Q: The target is an EthD domain-containing protein: MIKVVAMYSLPEGTDPEEFWKFHTEIHASDIKKAYGPRVKKYVINRVTRIIKGELKLFAIMETWFDNEEELAEADKAAKAARAASGKTVVDDFASRVTGSFRAIVEEKEIKL

The starting binder is a nanobody, numbered sequentially along its chain: QVKLQESGGGLVQPGGSLRLSCASSVPNVIIYLMGWYRQAPGKQRELVAGIAYFGGPNYADSVKGRFTISRDDAKNTVFLQMNSLTTEDTAVYYCNADVVKDLDQYDYWGQGTQVTVSS

Predicted complex (target, then binder):
């Protein structure tokens, strides 16, 4: 099983409560539709308070796939579905956020 | 079930105005895109105007500057103000809504309302 970590910030003037609802209810439905059977888990973490550091992240997302092939097929299916939809709303998420980042990560649990 | 109710169609002279409305009566859904489509006899159904949950309105080139789409978030209602009407605007106008319920997406269509622009 592999994990993808993504994160983003909001531009000035974006209502954080309305955007949280948009991400967790509307955009999450796009994720379910596009990645559906291949995504094993999707977690959205809202940053409620920054304890230390200068990055003004709004959300941190964690997504699990069985392997990199499943991730690649999911990304391919999502791209194809977006191209075929003909509706402008499907792609609006990326245009509404700043400082976006996405990476495949290696997890190592340190037993304490 | 989502139900869309269009109203405001009718007969109007060239240069006149009409205001269409579309009300959605559905509990426990999020409407993320509403829009108006039209179909004239012998033509394909075409987008007229749409308005998104996060976004401004968009318009077909043929109606830009004459038509205005707006919404009343409190009532899940969308309006189409149609000004400077011409005979080429004669069509059946359909309301469309894309909704989310329990993270699943659905789209719904109204029955249509006739708009006739005639001398």
């Amino acid at each position: 099983m592999i994990k993808v970590v993504a994160m983003y910030s909001l531009p000035e003037g974006t209502d954080p409560e309305e955007f949280w609802k948009f991400h967790t209810e509307i955009h999450a439905s796009d994720i379910k539709k596009a990645y559906g059977p291949r995504v094993k888990k999707y977690v959205i973490n809202r940053v409620t308070r920054i304890i230390k550091g200068e990055l003004k992240l709004f959300a941190i997302m964690e997504t699990w796939f069985d392997n990199e092939e499943e991730l690649a097929e999911a990304d391919k299916a999502a791209k194809a579905a977006r191209a075929a939809s003909g509706k402008t709303v499907v792609d609006d998420f990326a245009s509404r956020v700043t400082g976006s980042f996405r990476a495949i990560v290696e997890e190592k649990e340190i037993k304490l | 079930q989502v139900k869309l109710q269009e109203s405001g169609g009718g007969l109007v002279q060239p240069g006149g105005s009409l205001r269409l409305s579309c009300a959605s009566s559905v509990p426990n859904v999020i409407i993320y895109l509403m829009g108006w489509y039209r179909q004239a006899p012998g033509k394909q159904r075409e987008l007229v105007a749409g308005i998104a949950y996060f976004g401004g309105p968009n318009y077909a080139d043929s109606v830009k500057g004459r038509f205005t789409i707006s919404r009343d978030d409190a009532k899940n209602t969308v309006f189409l103000q149609m000004n400077s009407l011409t005979t080429e605007d004669t069509a059946v106008y359909y309301c469309n809504a894309d909704v989310v319920k329990d993270l699943d997406q659905y789209d719904y269509w109204g029955q249509g309302t006739q708009v006739t622009v005639s001398s």

A: All structures and binding outcomes here are computed predictions, with no measurements behind them.

Q: Binder D104, in CDR3, forms a salt bridge with target K32. Is D104->L a predicted gain or loss for binding?

A: Seemingly neither, so the starting design remains the incumbent. Leucine only grazes target K32, which suggests that the salt bridge contributes little.

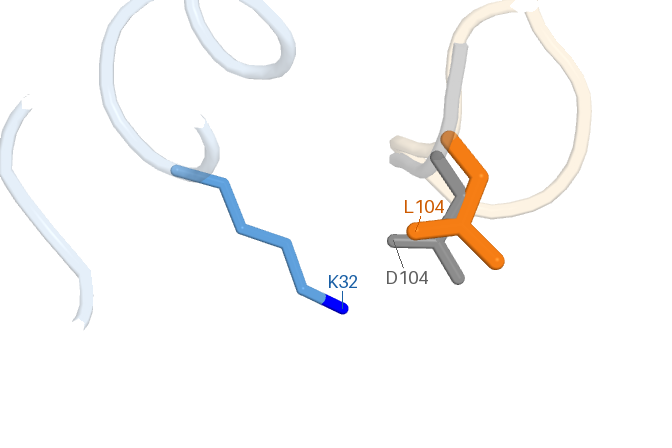
D104->L beside target K32, with the old side chain gray, the new one orange and the target residue blue. The close-ups each come from a single predicted structure, whose polar contacts are dashed; the text goes by what most predictions agree on, which may be fewer bonds.

Q: Binder I30, in CDR1, rests against target E25 and I26, while G55, in CDR2, grazes target R96. Does I30->L/G55->W weaken or strengthen binding?

A: Neither; predicted binding is steady, and the incumbent stays. Leucine keeps the same partners, and tryptophan reaches target F22, D91 and R96. However, binder Y53 and F54 lose some packing, so the bulky ring may simply trade their contacts for its own.

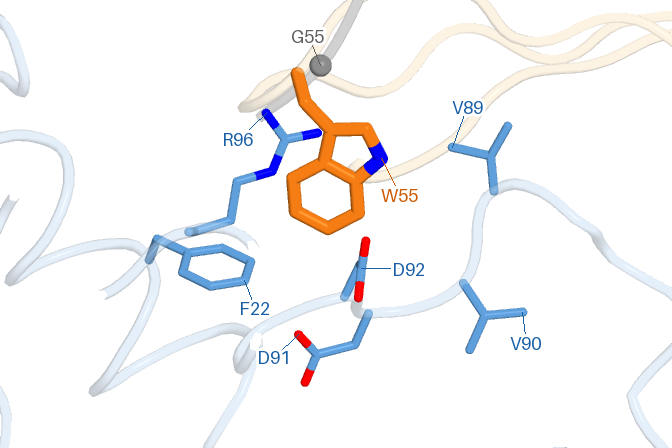
G55->W with nearby target residues including F22, D91 and R96.

Q: Binder G56, in CDR2, has no lasting contact with the target. Is G56->D a stronger binder than the incumbent?

A: Yes, it is predicted to be stronger and becomes the incumbent. Aspartate makes no lasting contact either, so contacts don't explain the gain. Replacing a flexible glycine may steady the loop.

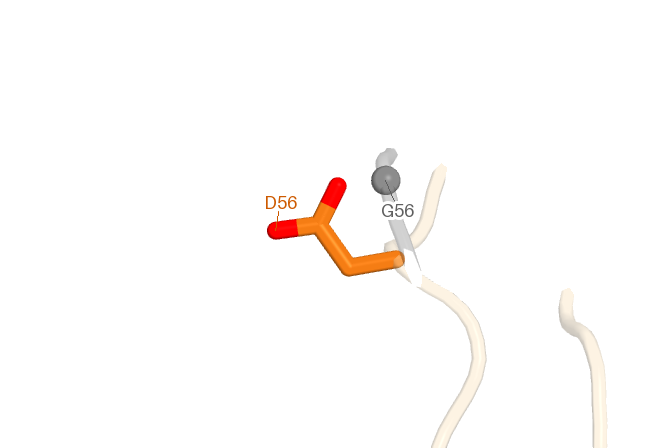
G56->D, with no target residue near enough to draw.

Q: Binder Y32, in CDR1, lies against target I26, and P57, in CDR2, has no regular partner. Should we expect Y32->K/P57->T to improve the binder?

A: Yes, improvement is expected, and both substitutions carry forward. Lysine still meets target I26 and adds a salt bridge to target D30, while threonine just brushes target V89. A hydrocarbon stem with a positive tip plausibly suits this greasy spot beside an acid, though neither substitution is tested alone.

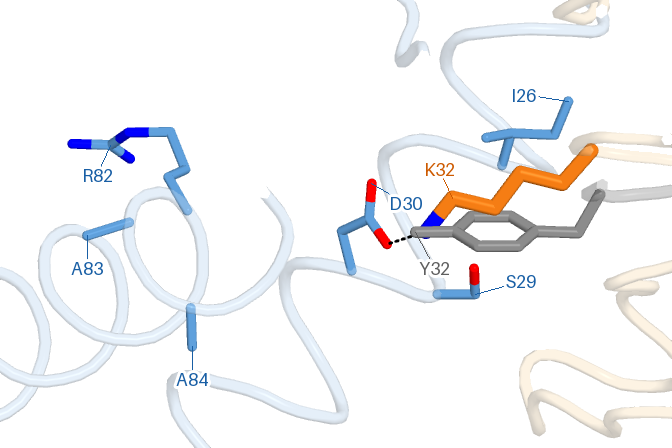
Y32->K with nearby target residues including I26, S29 and D30.

Q: Binder Y53, in CDR2, now touches target F22 and I26 and hydrogen-bonds to target E18, with a backbone bond to target D91. Would you label Y53->F a gain, a loss or neutral?

A: Neutral, as modelled, so it isn't kept. Phenylalanine gives up the hydrogen bond to target E18 but nestles against E18, K21, F22 and I26, retaining the backbone bond. The hydroxyl appears dispensable.

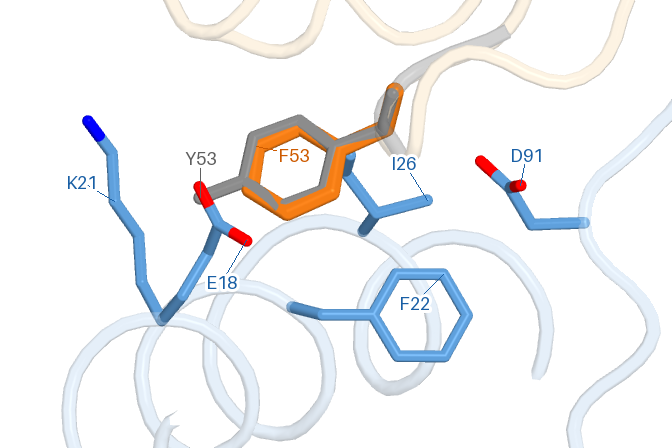
Y53->F among target E18, K21, F22, I26 and D91.

Q: Binder I31, in CDR1, skims target I26, and A52, in CDR2, sits against target V89. In your view, is I31->M/A52->N a gain or a loss?

A: A wash in the predictions, leaving the incumbent in place. Methionine finds no stable partner, while asparagine keeps target V89 and hydrogen-bonds to D91. That bond may only repay the cost of stripping water from the polar groups.

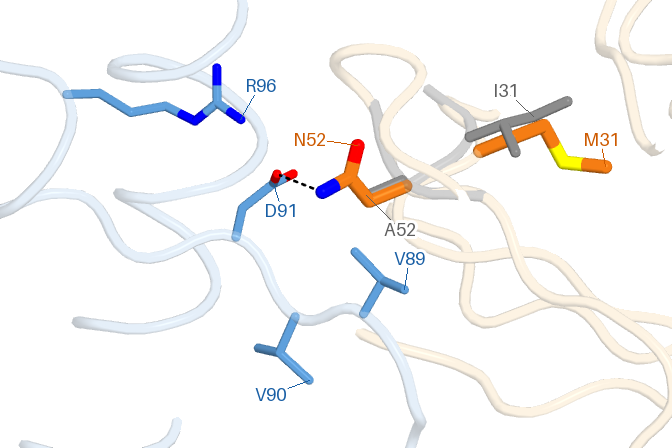
I31->M/A52->N with target V89, V90, D91 and R96.

Q: Binder F54, in CDR2, fits among target E18, F19, F22, D91 and R96. Does F54->H weaken or strengthen binding?

A: It weakens predicted binding, so phenylalanine stays. Histidine adds hydrogen bonds to target D91 and R96 but loses touch with E18 and F19. The site seems to value a larger, nonpolar ring above extra polar bonds.

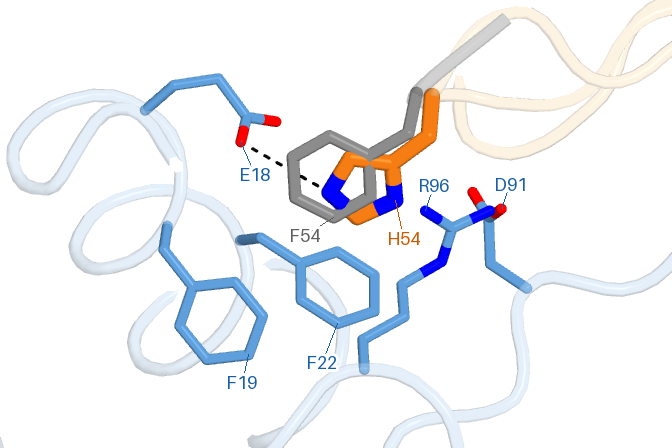
F54->H among target E18, F19, F22, D91 and R96.

Q: Binder Y53 lies on target F22 and I26, and V100, in CDR3, on target I26 and S29. Is Y53->R/V100->L a stronger binder than the incumbent?

A: No, it is predicted to be far weaker and is dropped. Arginine forms a salt bridge with target E25 but leaves F22 and E18, while leucine keeps valine's partners. Binder I30 also loses packing. Removing the ring is a plausible cause, though crowding by leucine could contribute.

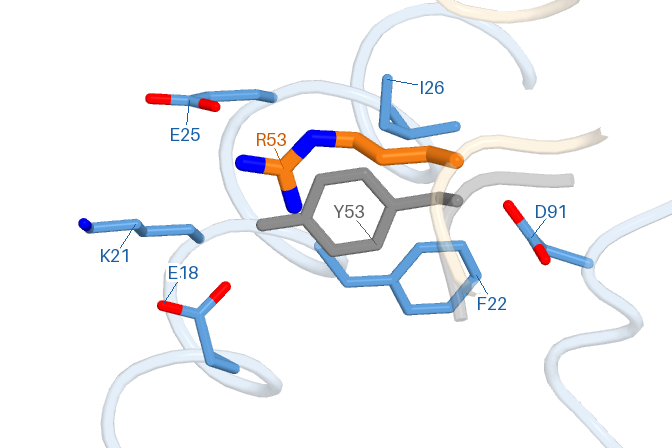
Y53->R with nearby target residues including E18, F22, E25 and I26.

Q: Binder I30 now touches target K21, E25 and I26, sharing that last partner with binder Y53. Should we expect I30->F/Y53->A to improve binding?

A: No, expect a decline; the incumbent holds. Phenylalanine contacts only target E25, and alanine only target I26. A ring at binder position 30 apparently cannot make up for the one removed at 53, although their effects aren't separated.

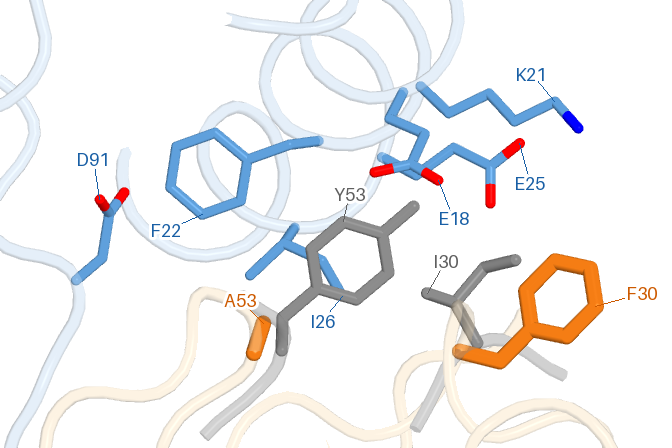
I30->F/Y53->A with nearby target residues including K21, F22, E25 and I26.

Q: Binder I30 and Y53 both lean on target I26 and its helical neighbours, whereas binder I31 hardly reaches it. How would you label I30->V/I31->F/Y53->Q: gain, loss or neutral?

A: A predicted loss, and nothing carries forward. Valine lacks the contact with target K21, phenylalanine remains marginal, and glutamine keeps only target F22. A flexible amide probably covers this surface less well than a ring, but the three substitutions share the result.

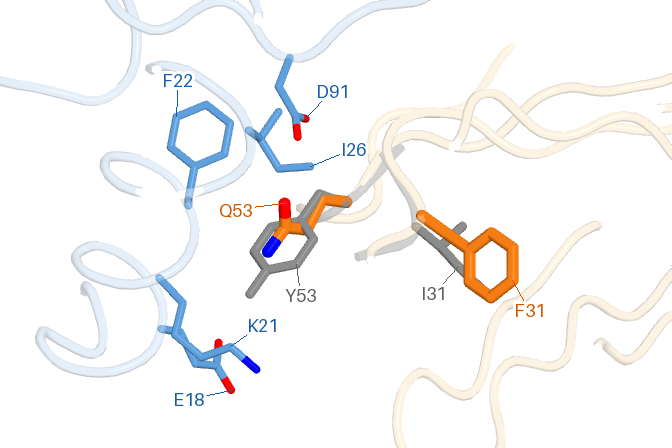
I31->F/Y53->Q with target E18, K21, F22, I26 and D91.

Q: Binder Q105, in CDR3, hydrogen-bonds to target S29 and D30, while binder I31 skims target I26. Do you see I31->V/Q105->L as a gain or a loss?

A: Seemingly neither, by the predictions, so the incumbent stays. Valine remains peripheral, and leucine settles against target S29 and K33. Its packing may offset the lost hydrogen bonds, or those bonds may matter little.

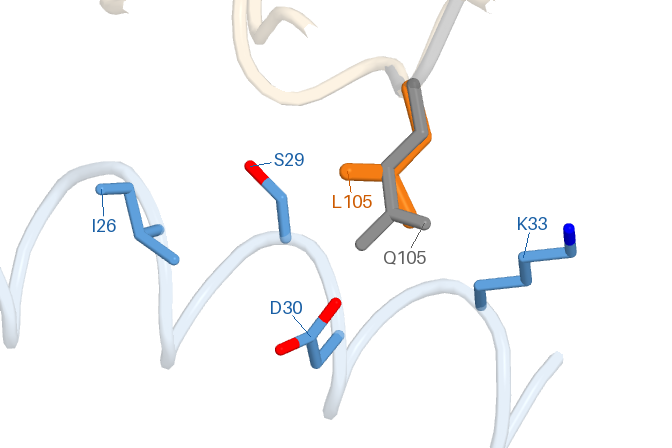
Q105->L with target I26, S29, D30 and K33.

Q: Binder G50, in CDR2, scarcely meets target V89. Does G50->L weaken or strengthen binding?

A: Neither; computed binding holds steady, and glycine is retained. Leucine reaches target K87 and V89, so there appears to be room for a side chain, with little reward for filling it.

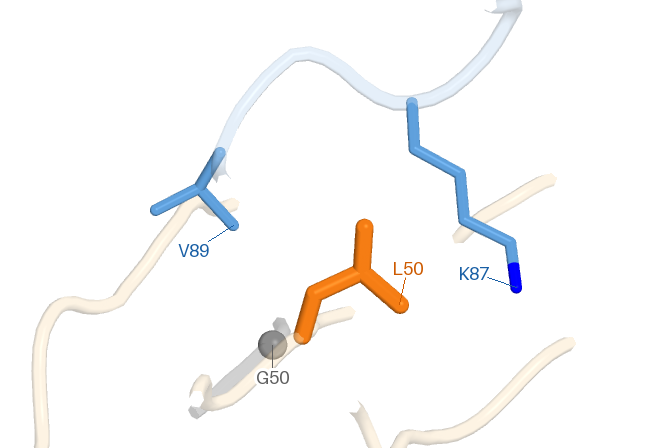
G50->L beside target K87 and V89.

Q: In the binder's CDR2, I51 and T57 brush target V89, while Y53 engages target E18, F22, I26 and D91. Is I51->L/Y53->K/T57->D a stronger binder than the incumbent?

A: No, it is modelled as weaker and set aside. None of the new residues holds a target contact, and binder F54 loses its packing against target F19 and R96. Losing the ring at 53 may unsettle its neighbour, though the other substitutions could also shift the loop.

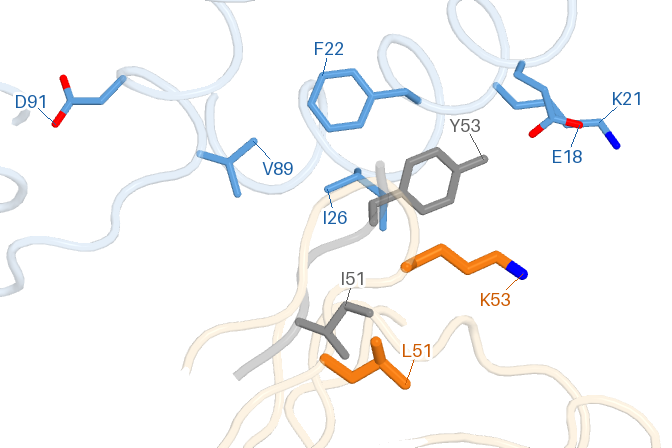
I51->L/Y53->K with nearby target residues including E18, F22, I26 and V89.

Q: Binder F54 occupies the site around target F19, F22 and R96, and binder V100 meets target I26 and S29. Should we expect improvement from F54->R/V100->Y?

A: No, expect a steep decline; the incumbent stays. The binder cannot be placed reliably on the target, so there are no contacts to interpret. Arginine might be unwelcome near target R96, or tyrosine too bulky for valine's spot, but both ideas are conjecture.

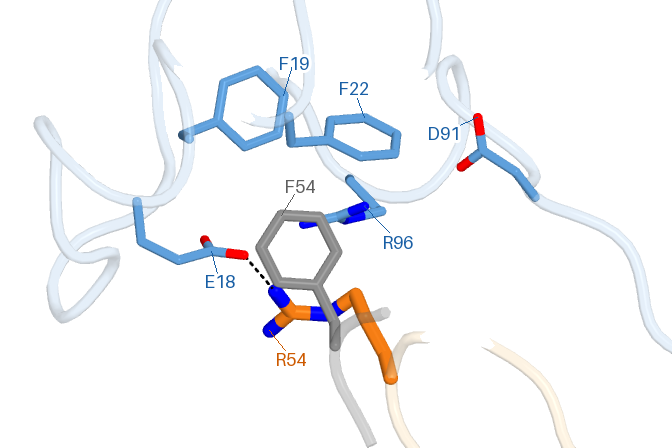
F54->R with target E18, F19, F22, D91 and R96.

Q: In the incumbent, binder D56 forms a salt bridge with target R96 but sits near the like charge of target D91. Is D56->M a gain, a loss or neutral?

A: Neutral in the predictions, so aspartate remains. Methionine rests on target V89 instead. Losing an attraction and a repulsion together may cancel out, and the result also fits the idea that replacing glycine matters more here than charge.

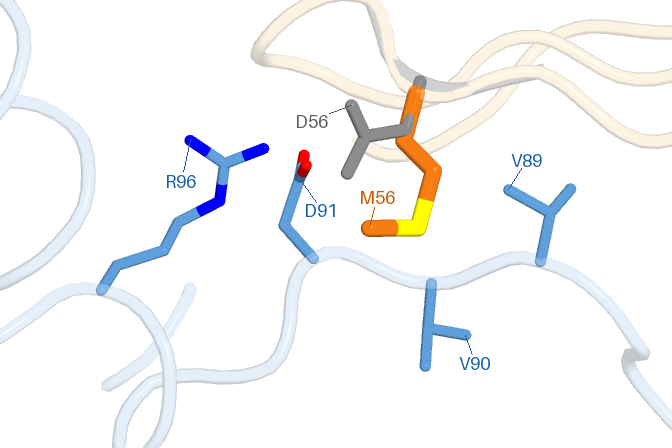
D56->M with target V89, V90, D91 and R96.

Q: Binder Y53 has its ring against target F22 and I26 and a hydrogen bond to target E18. Would you call Y53->M a gain or a loss?

A: Seemingly a loss of predicted binding, and it isn't adopted. Methionine touches target K21, F22 and I26 and keeps the backbone bond to D91, but misses E18. Since phenylalanine is tolerated here, the site probably needs a flat aromatic face as well as hydrophobicity.

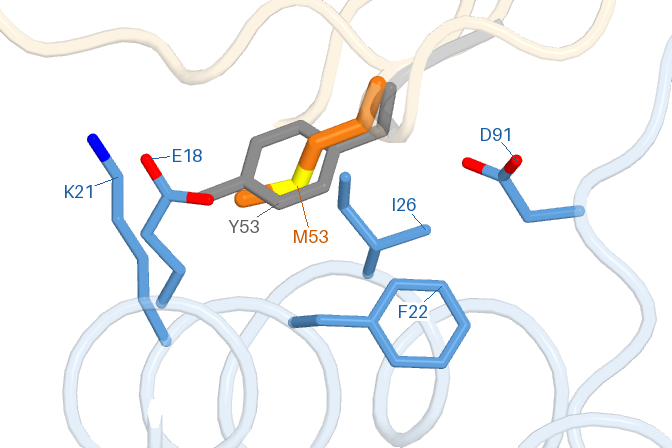
Y53->M among target E18, K21, F22, I26 and D91.

Q: Binder I30 contacts target K21, E25 and I26, binder Y53 contacts target E18, F22, I26 and D91, and D107, in CDR3, has no consistent partner. Does I30->V/Y53->F/D107->E weaken or strengthen binding?

A: It strengthens predicted binding and becomes the incumbent. Valine keeps isoleucine's partners, phenylalanine covers target E18, K21, F22 and I26, and glutamate forms a salt bridge with target K87. The binder's framework K75 also pairs with target E18. Because Y53->F alone is neutral, glutamate's longer reach is an attractive explanation, but no design isolates it.

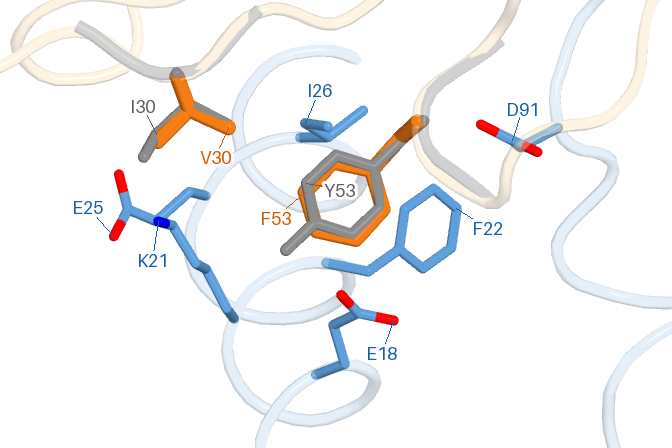
I30->V/Y53->F with target E18, K21, F22, E25, I26 and D91.

Q: Which design is best overall?

A: The one carrying I30->V/Y32->K/Y53->F/G56->D/P57->T/D107->E, which is predicted to bind far better than the start and has a confidently modelled interface. Its sequence is: QVKLQESGGGLVQPGGSLRLSCASSVPNVVIKLMGWYRQAPGKQRELVAGIAFFGDTNYADSVKGRFTISRDDAKNTVFLQMNSLTTEDTAVYYCNADVVKDLDQYEYWGQGTQVTVSS

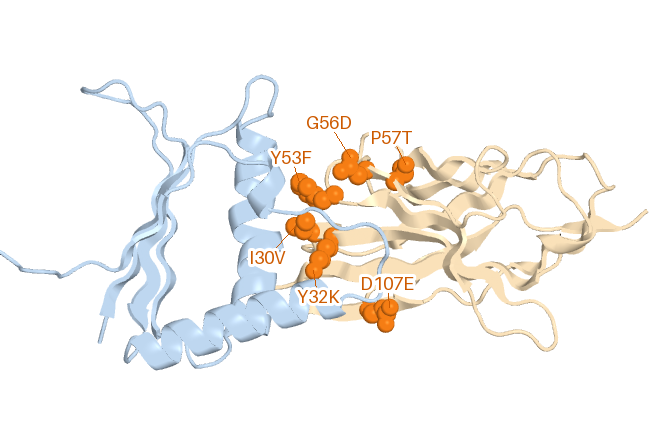
The whole final complex, with the target pale blue, the binder pale orange and side chains that differ from the start as orange spheres.

Q: What does this target want from a binder?

A: Above all, the predictions favor neighbouring aromatic rings in CDR2: phenylalanine or tyrosine at 53, against target F22 and I26, and phenylalanine at 54, among target E18, F19, F22, D91 and R96. Modest aliphatic side chains at binder 30 and 100 extend the packing around target I26.

Around that core, the favored designs match the target's charges, with binder K32 facing target D30 and binder D98 and E107 facing target K87, though these pairs are not tested individually. At binder 56, aspartate is favored over glycine, and methionine does about as well as aspartate.

The predictions argue against giving up the ring at binder 53 or putting a polar or charged residue at 54, even where new hydrogen bonds or salt bridges form. Designs that add contacts at binder 50, 52 or 55 bring no expected gain, and the polar contacts at 104 and 105 appear replaceable.